Researcher: The target is a bacterial histidine phosphatase family protein: MKTLTLIRHAKSSWEHLGLPDIDRPLNPRGQRDAPRMGQRLKQAGVSFEAIIASPATRALETARMIAAQTSFPEEAIVIDRDIYAAPVGRLLTLAQRLDDALERIALVGHNPGFGQLASRLSPAFRYHLPTCGVVRLETDADSWRQVQPGSMRLIDFDYPKRAD

The starting design is an 80-residue minibinder: DERKRLELKREFQRLLEKLEKKLAKMGFSPAFIRGFRRYVKTQKARYPPSEDDLDDLQDYYLAFVQKYKYEKEEEEERRQ

The two are predicted to dock like this:
């Protein structure tokens, strides 16, 4: 059983006008939402064998807060530049090349690619993926290389403004 | 409240104009920039307005530029 969790970075700040986009951090709402969503994952019994994040500050900050809440070591977070603003086709290829020894993997990145990937892998996902939205997908496949359009089941979609 | 909605709309328009100017500064054609504006409108029309609109607009900008880069790479591969 392979489980792919897609996490869009939490809400970012627009108060630092001189920063390059890659360096733009979370705002106060994003700083509250990320650990809250991590707590919901923990309470659902979700754990990860890998967390792979875009190098963008907002994505890495989100990944760190999710890691803290799910008992994943911060230093084990993998930074993959190919996630930054990646189109859905490149994200699909990245998913297909994931390490088959790992069964529970989280990716932390950006729309529209992340929302499009979720819909591509599971057509039941027909929603806007909001900031800090979490989509959990699963497959019975033995290899990540078998991940294709329509090949995964949507097992959960959660986000900060969903009723507790 | 209505004041927050109006302020968000103004911020969205300011960011959109800034991103279009950024594309022009990078040497992209007026046709490319019009394509970006249409892309943003198409993406916004798919979903209800939300508090994430600024994050979405920036993401649409980054995705639009990145898509152009990958299309150029694919053209080069076919020519070889």
């Amino acid at each position: 059983m392979k489980t792919l969790t897609l996490i869009r970075h939490a809400k970012s700040s627009w108060e630092h006008l001189g920063l390059p986009d890659i360096d733009r951090p979370l705002n106060p709402r994003g700083q509250r939402d990320a650990p809250r969503m991590g707590q919901r994952l923990k309470q659902a019994g979700v754990s990860f064998e890998a967390i792979i994040a875009s190098p963008a500050t907002r994505a890495l900050e989100t990944a760190r807060m999710i890691a803290a809440q799910t008992s994943f070591p911060e230093e084990a977070i993998v930074i993959d530049r190919d996630i930054y603003a990646a189109p859905v086709g490149r994200l699909l290829t990245l998913a297909q090349r994931l390490d088959d020894a790992l069964e529970r993997i989280a990716l932390v990145g950006h729309n529209p690619g992340f929302g499009q990937l979720a819909s591509r892998l599971s057509p039941a996902f027909r929603y806007h993926l909001p900031t800090c939205g979490v989509v959990r997908l699963e497959t019975d496949a033995d290899s990540w290389r078998q991940v294709q359009p329509g090949s995964m089941r949507l097992i959960d979609f959660d986000y900060p403004k969903r009723a507790d | 409240d209505e004041r927050k909605r109006l302020e968000l709309k103004r911020e969205f328009q300011r960011l959109l104009e800034k991103l279009e100017k950024k594309l022009a500064k990078m040497g992209f054609s007026p046709a490319f920039i019009r394509g970006f504006r249409r892309y943003v409108k198409t993406q916004k029309a798919r979903y209800p307005p939300s508090e994430d609109d600024l994050d979405d607009l920036q993401d649409y900008y980054l995705a639009f530029v990145q898509k152009y880069k990958y299309e150029k790479e694919e053209e080069e591969e076919r020519r070889q």

How does it sit?

Modeller: Mostly on its third helix and the preceding loop. Binder D52, D55, D56 and D59 face a basic patch formed by target R8, K11 and R24, while binder Y47 lies against target Y127 and H128. All structures and binding outcomes here are computed, not measured.

Researcher: The first round pairs D52->N with E73->K. Loop residue D52 forms a salt bridge with target K11 and hydrogen-bonds to T131; E73, in helix 3, pairs with target R90. Does binding survive intact?

Modeller: No, it is predicted to weaken, so the start remains the parent, our best design so far. N52 keeps target T131 and touches P130, but both salt bridges go. Removing acids probably suits this basic surface poorly, though either mutation could be responsible.

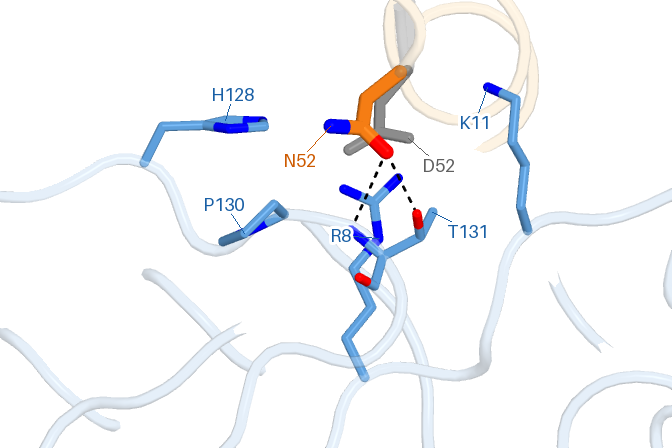
D52->N near target K11, P130 and T131, with the old side chain gray, the new one orange and target residues blue. These views use one predicted model apiece and draw its polar contacts as dashes; a bond that most other predictions lack is treated as absent in the text.

Researcher: A45, in helix 2, has no steady target contact. Does A45->Q reduce the binder's hold?

Modeller: No, the predicted hold is about the same, and the parent stays. Glutamine finds no lasting partner either.

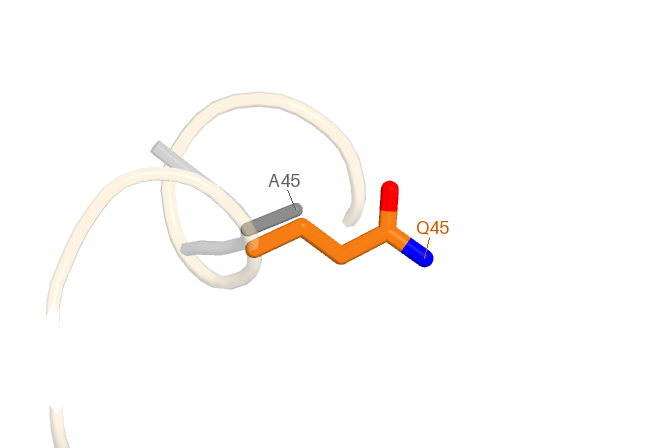
A45->Q, with no target residue close enough to draw.

Researcher: D59, in helix 3, pairs with target R8 and touches N111. How would binding shift with D59->W?

Modeller: It would likely weaken sharply, so we keep aspartate. No reliable pose emerges; a bulky, uncharged ring probably fits this polar site badly.

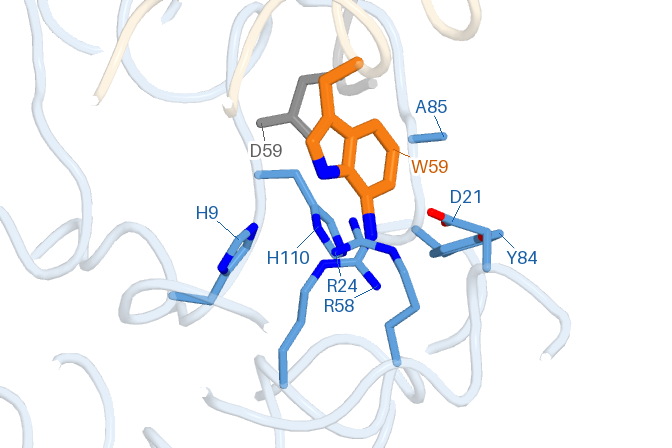
D59->W near target H9, R58 and H110.

Researcher: D56, in the same helix, pairs with target R8 and hydrogen-bonds to H128. Would D56->Q bind less well than the parent?

Modeller: Yes, far less well in the prediction, and it is dropped. Glutamine keeps the bond to target H128 but cannot form a salt bridge. Binder D52 switches to R8, and both it and D55 lose target K11, suggesting that the charge at 56 organizes its neighbours.

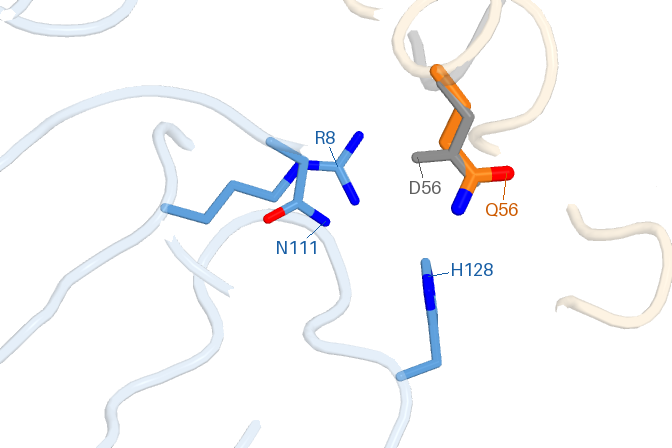
D56->Q beside target R8, N111 and H128.

Researcher: In helix 3, L62 rests on target D21 and E73 pairs with R90. With L62->V and E73->Q, should we expect improvement?

Modeller: No, expect no meaningful change, and the parent stands. V62 touches target D21, Y84 and A85, while Q73 lets go of R90. That salt bridge may be dispensable, unless valine compensates for it.

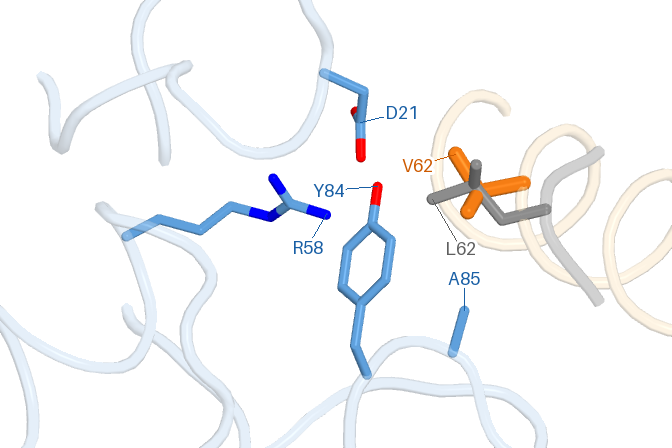
L62->V among target D21, R58, Y84 and A85.

Researcher: Also in helix 3, D55 pairs with target K11 and R24 and contacts S12 and T131, while K67 has no steady partner. Is binding preserved with D55->E and K67->Q?

Modeller: Preserved and improved, by prediction, making this the new parent. E55 gives up target K11, keeps the others, and reaches H9 and the S12 backbone. Q67 settles against target P87. The longer acid may fit better, or removing a positive charge may help; this round cannot separate them.

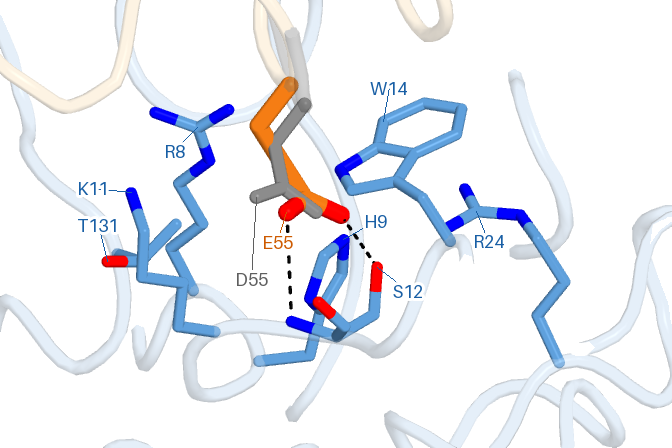
D55->E among target H9, K11, S12, R24 and T131.

Researcher: E55 now contacts target H9, S12, R24 and T131. Does binding survive E55->Y intact?

Modeller: No, predicted binding weakens greatly, so glutamate stays. Tyrosine lies against target K11 and W14 and hydrogen-bonds to N27, while binder Y47 loses its contacts. The new packing apparently cannot replace the salt bridge to R24.

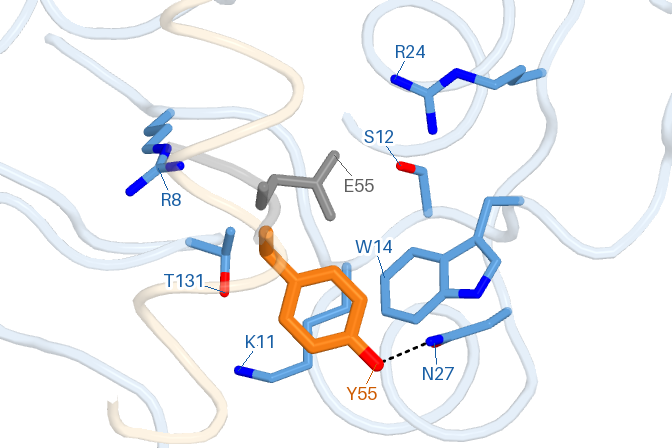
E55->Y near target K11, W14, R24 and N27.

Researcher: Back to D59, which meets target R8 and N111. Does D59->E loosen the hold?

Modeller: No, the modelled hold becomes firmer, and this becomes the parent. E59 keeps target R8, adds a salt bridge to R58, and hydrogen-bonds to H9, H110 and the N111 backbone. Binder E55 also gains R58. One extra methylene seems to carry the charge deeper among these arginines and histidines.

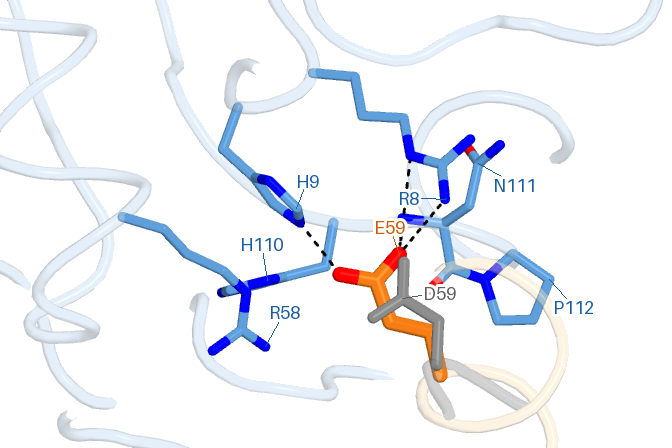
D59->E among target R8, H9, R58, H110 and N111.

Researcher: E55 pairs with target R24 and R58, and Y70, further along helix 3, lies on P87 and R90. How would binding shift with E55->H and Y70->K?

Modeller: It would likely fall steeply, so neither is kept. H55 touches target K11, W14 and T131 but loses the salt bridges, and K70 only grazes R90. The missing acid is a plausible cause, although lysine may contribute.

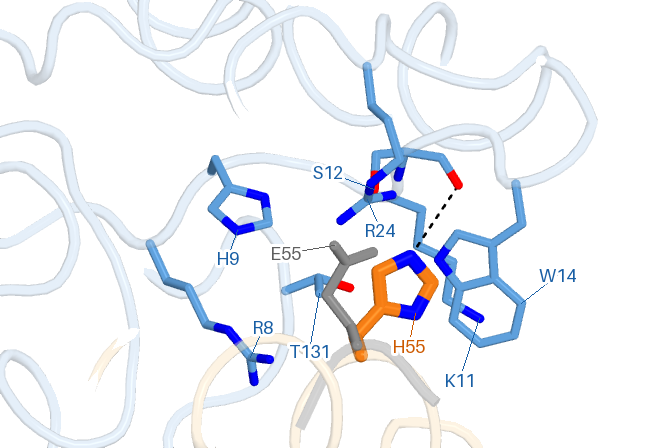
E55->H near target K11, S12, W14 and T131.

Researcher: Y47, in the loop, rests against target Y127 and H128. Would Y47->L bind less well than the parent?

Modeller: Yes, less well by prediction, and the parent holds. Leucine touches only target H128, and binder E59 loses R58 and its hydrogen bond to H110. Leucine probably gives up packing without offering anything in return.

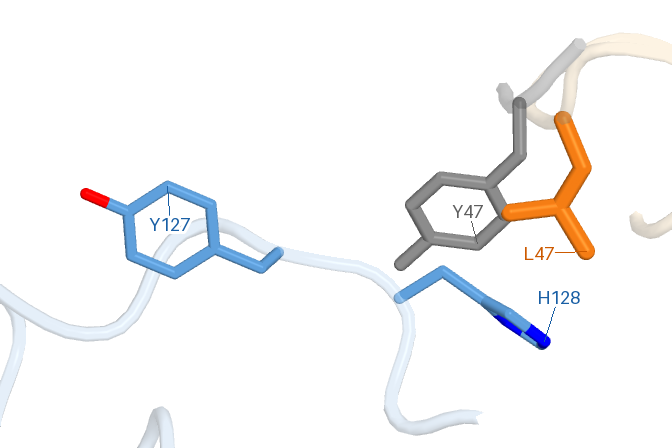
Y47->L beside target Y127 and H128.

Researcher: Take E55 again, with its links to target S12, R24 and R58. Should we expect E55->F to improve the binder?

Modeller: No, expect a large decline, with no trustworthy pose. Phenylalanine offers neither charge nor side-chain hydrogen bonds, which this site seems to need. Glutamate stays.

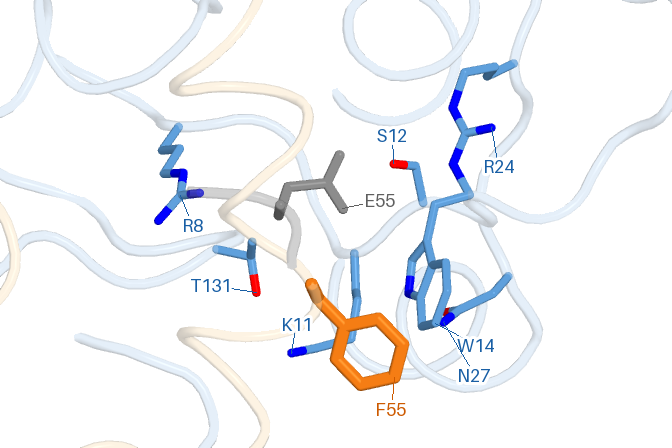
E55->F near target S12, W14 and R24.

Researcher: L62 sits against target D21. Is binding preserved with L62->W?

Modeller: No, it is predicted to be much reduced, and leucine remains. Tryptophan hydrogen-bonds to target D21, but binder Q58 loses that residue and E59 loses target R58. The large ring probably disturbs its neighbours, whereas the smaller valine was accommodated.

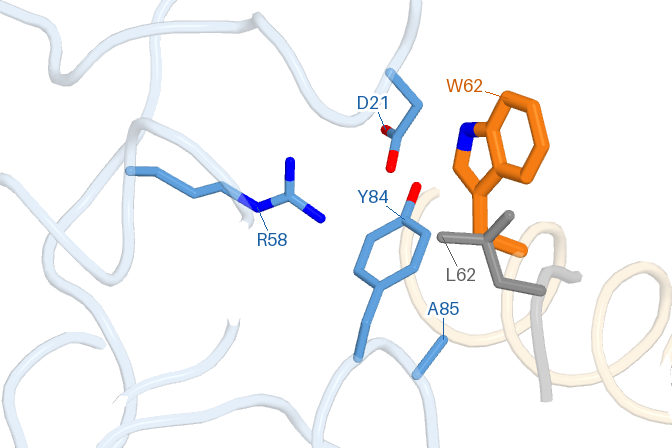
L62->W near target D21, R58, Y84 and A85.

Researcher: Y47 touches target Y127 and H128, and Y70 touches P87 and R90. Does binding survive Y47->P with Y70->R?

Modeller: Yes, it is modelled as essentially intact, and the parent is unchanged. P47 makes a backbone-to-backbone hydrogen bond with target H128, while R70 puts a positive charge near target R90. A gain and a penalty may be cancelling.

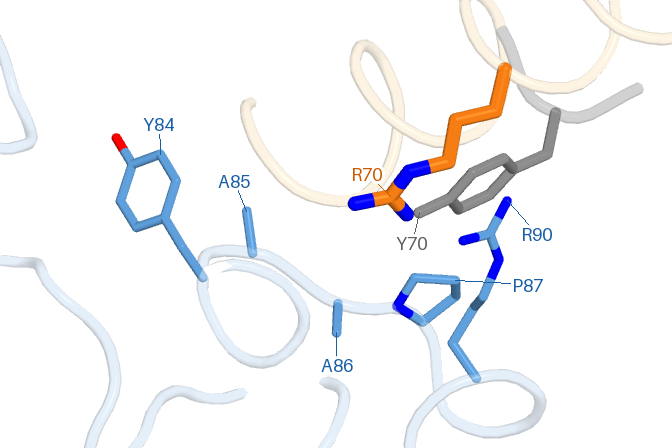
Y70->R near target P87 and R90.

Researcher: Y60, in helix 3, leans on target P112. Does Y60->Q reduce the hold?

Modeller: No, the computed hold is about the same, so tyrosine stays. Glutamine still lies against P112, suggesting that this contact needs no aromatic ring.

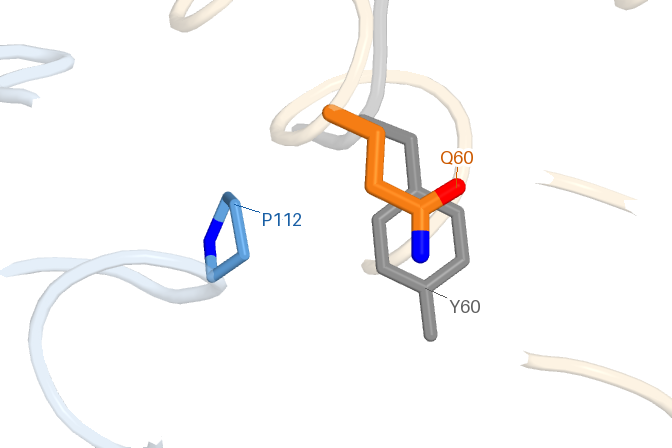
Y60->Q beside target P112.

Researcher: How would binding shift with Y47->P alone, replacing the ring that lies on target Y127 and H128?

Modeller: It would probably strengthen, and this is the new parent. The backbone bond to target H128 returns. Binder Q43 also bonds to H128, R46 covers target Y127, and Y39 reaches P112, though E55 loses T131. Proline may shape the loop for this fit in a way leucine does not. The result also implies that Y70->R cancelled the benefit earlier.

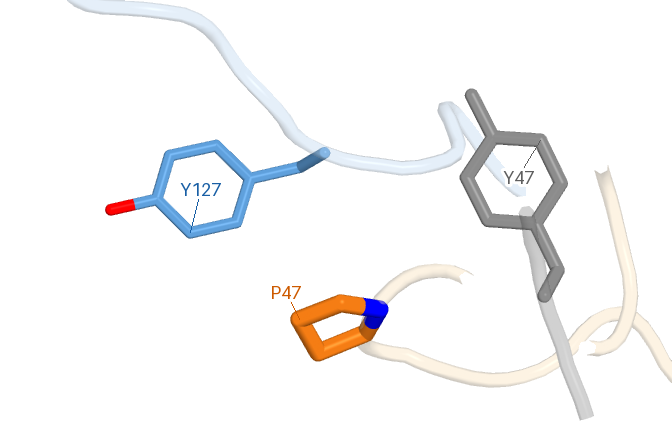
Y47->P near target Y127, with the old binder laid onto the new pose.

Researcher: E59 engages target R8, H9, R58 and H110, and Y70 rests on P87 and R90. Would E59->R with Y70->W bind less well than the parent?

Modeller: Yes, far less well in the prediction, and both are discarded. No dependable pose forms. Repulsion between R59 and the target's arginines is a likely cause, but tryptophan's share is unknown.

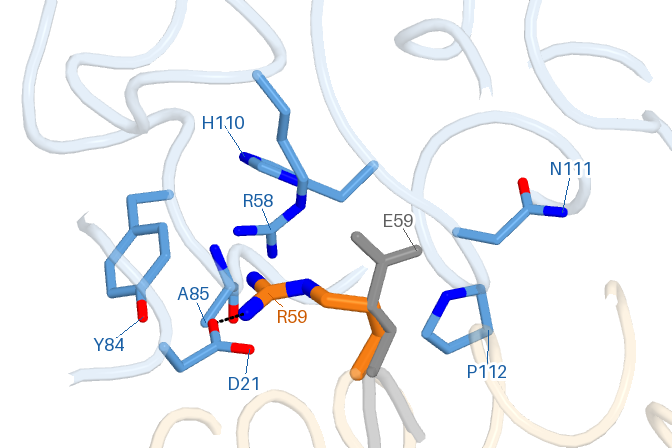
E59->R near target R58, H110 and N111.

Researcher: Loop residue P48 nestles against target P130, F157 and Y159, and E59 pairs with R8 and R58. With P48->E and E59->K, should we expect improvement?

Modeller: No, expect a steep decline, again without a credible pose, so the parent stays. Lysine reverses the charge facing those arginines, and glutamate brings charge to a largely nonpolar patch. Either could be damaging.

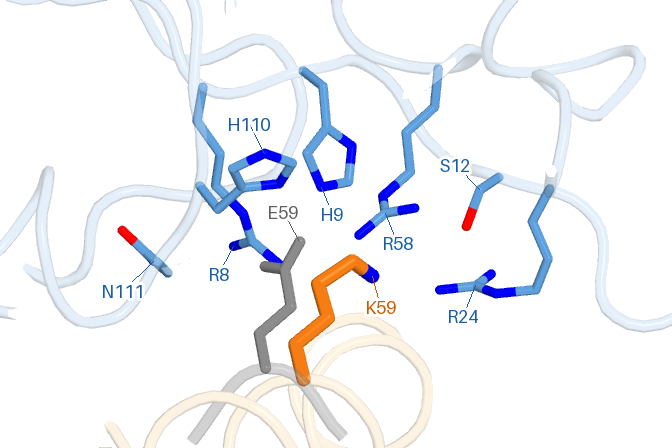
E59->K near target R8, H9, R58 and H110.

Researcher: Which design is best overall?

Modeller: The one carrying Y47->P, D55->E, D59->E and K67->Q, which has a confident modelled interface and is predicted to bind far better than the start: DERKRLELKREFQRLLEKLEKKLAKMGFSPAFIRGFRRYVKTQKARPPPSEDDLEDLQEYYLAFVQQYKYEKEEEEERRQ

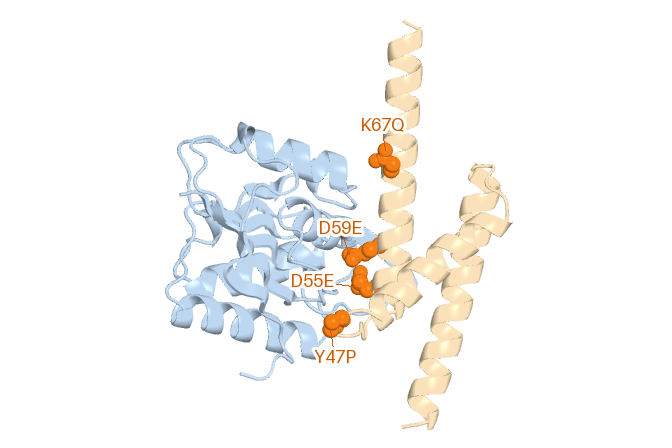
The final complex, with the target pale blue, the binder pale orange and side chains that differ from the start as orange spheres.

Researcher: What does this target want from a binder?

Modeller: Above all, the predictions favor acids facing its basic patch: glutamate at binder 59 for target R8, R58, H9 and H110, glutamate at 55 for R24 and R58, aspartate at 56 for R8, and probably aspartate at 52 for K11. They favor proline at binder 47, with its backbone bonded to target H128. Binder P48 and Q67 supply packing, though neither was changed alone.

Position 62 seems to suit a modest aliphatic side chain, while 45, 60 and possibly 73 tolerate glutamine. The predictions argue against aromatic rings at 55 or 59, losing the charge at 56, tryptophan at 62, leucine at 47, and probably positive charges at 59 or 70, where they face the target's arginines.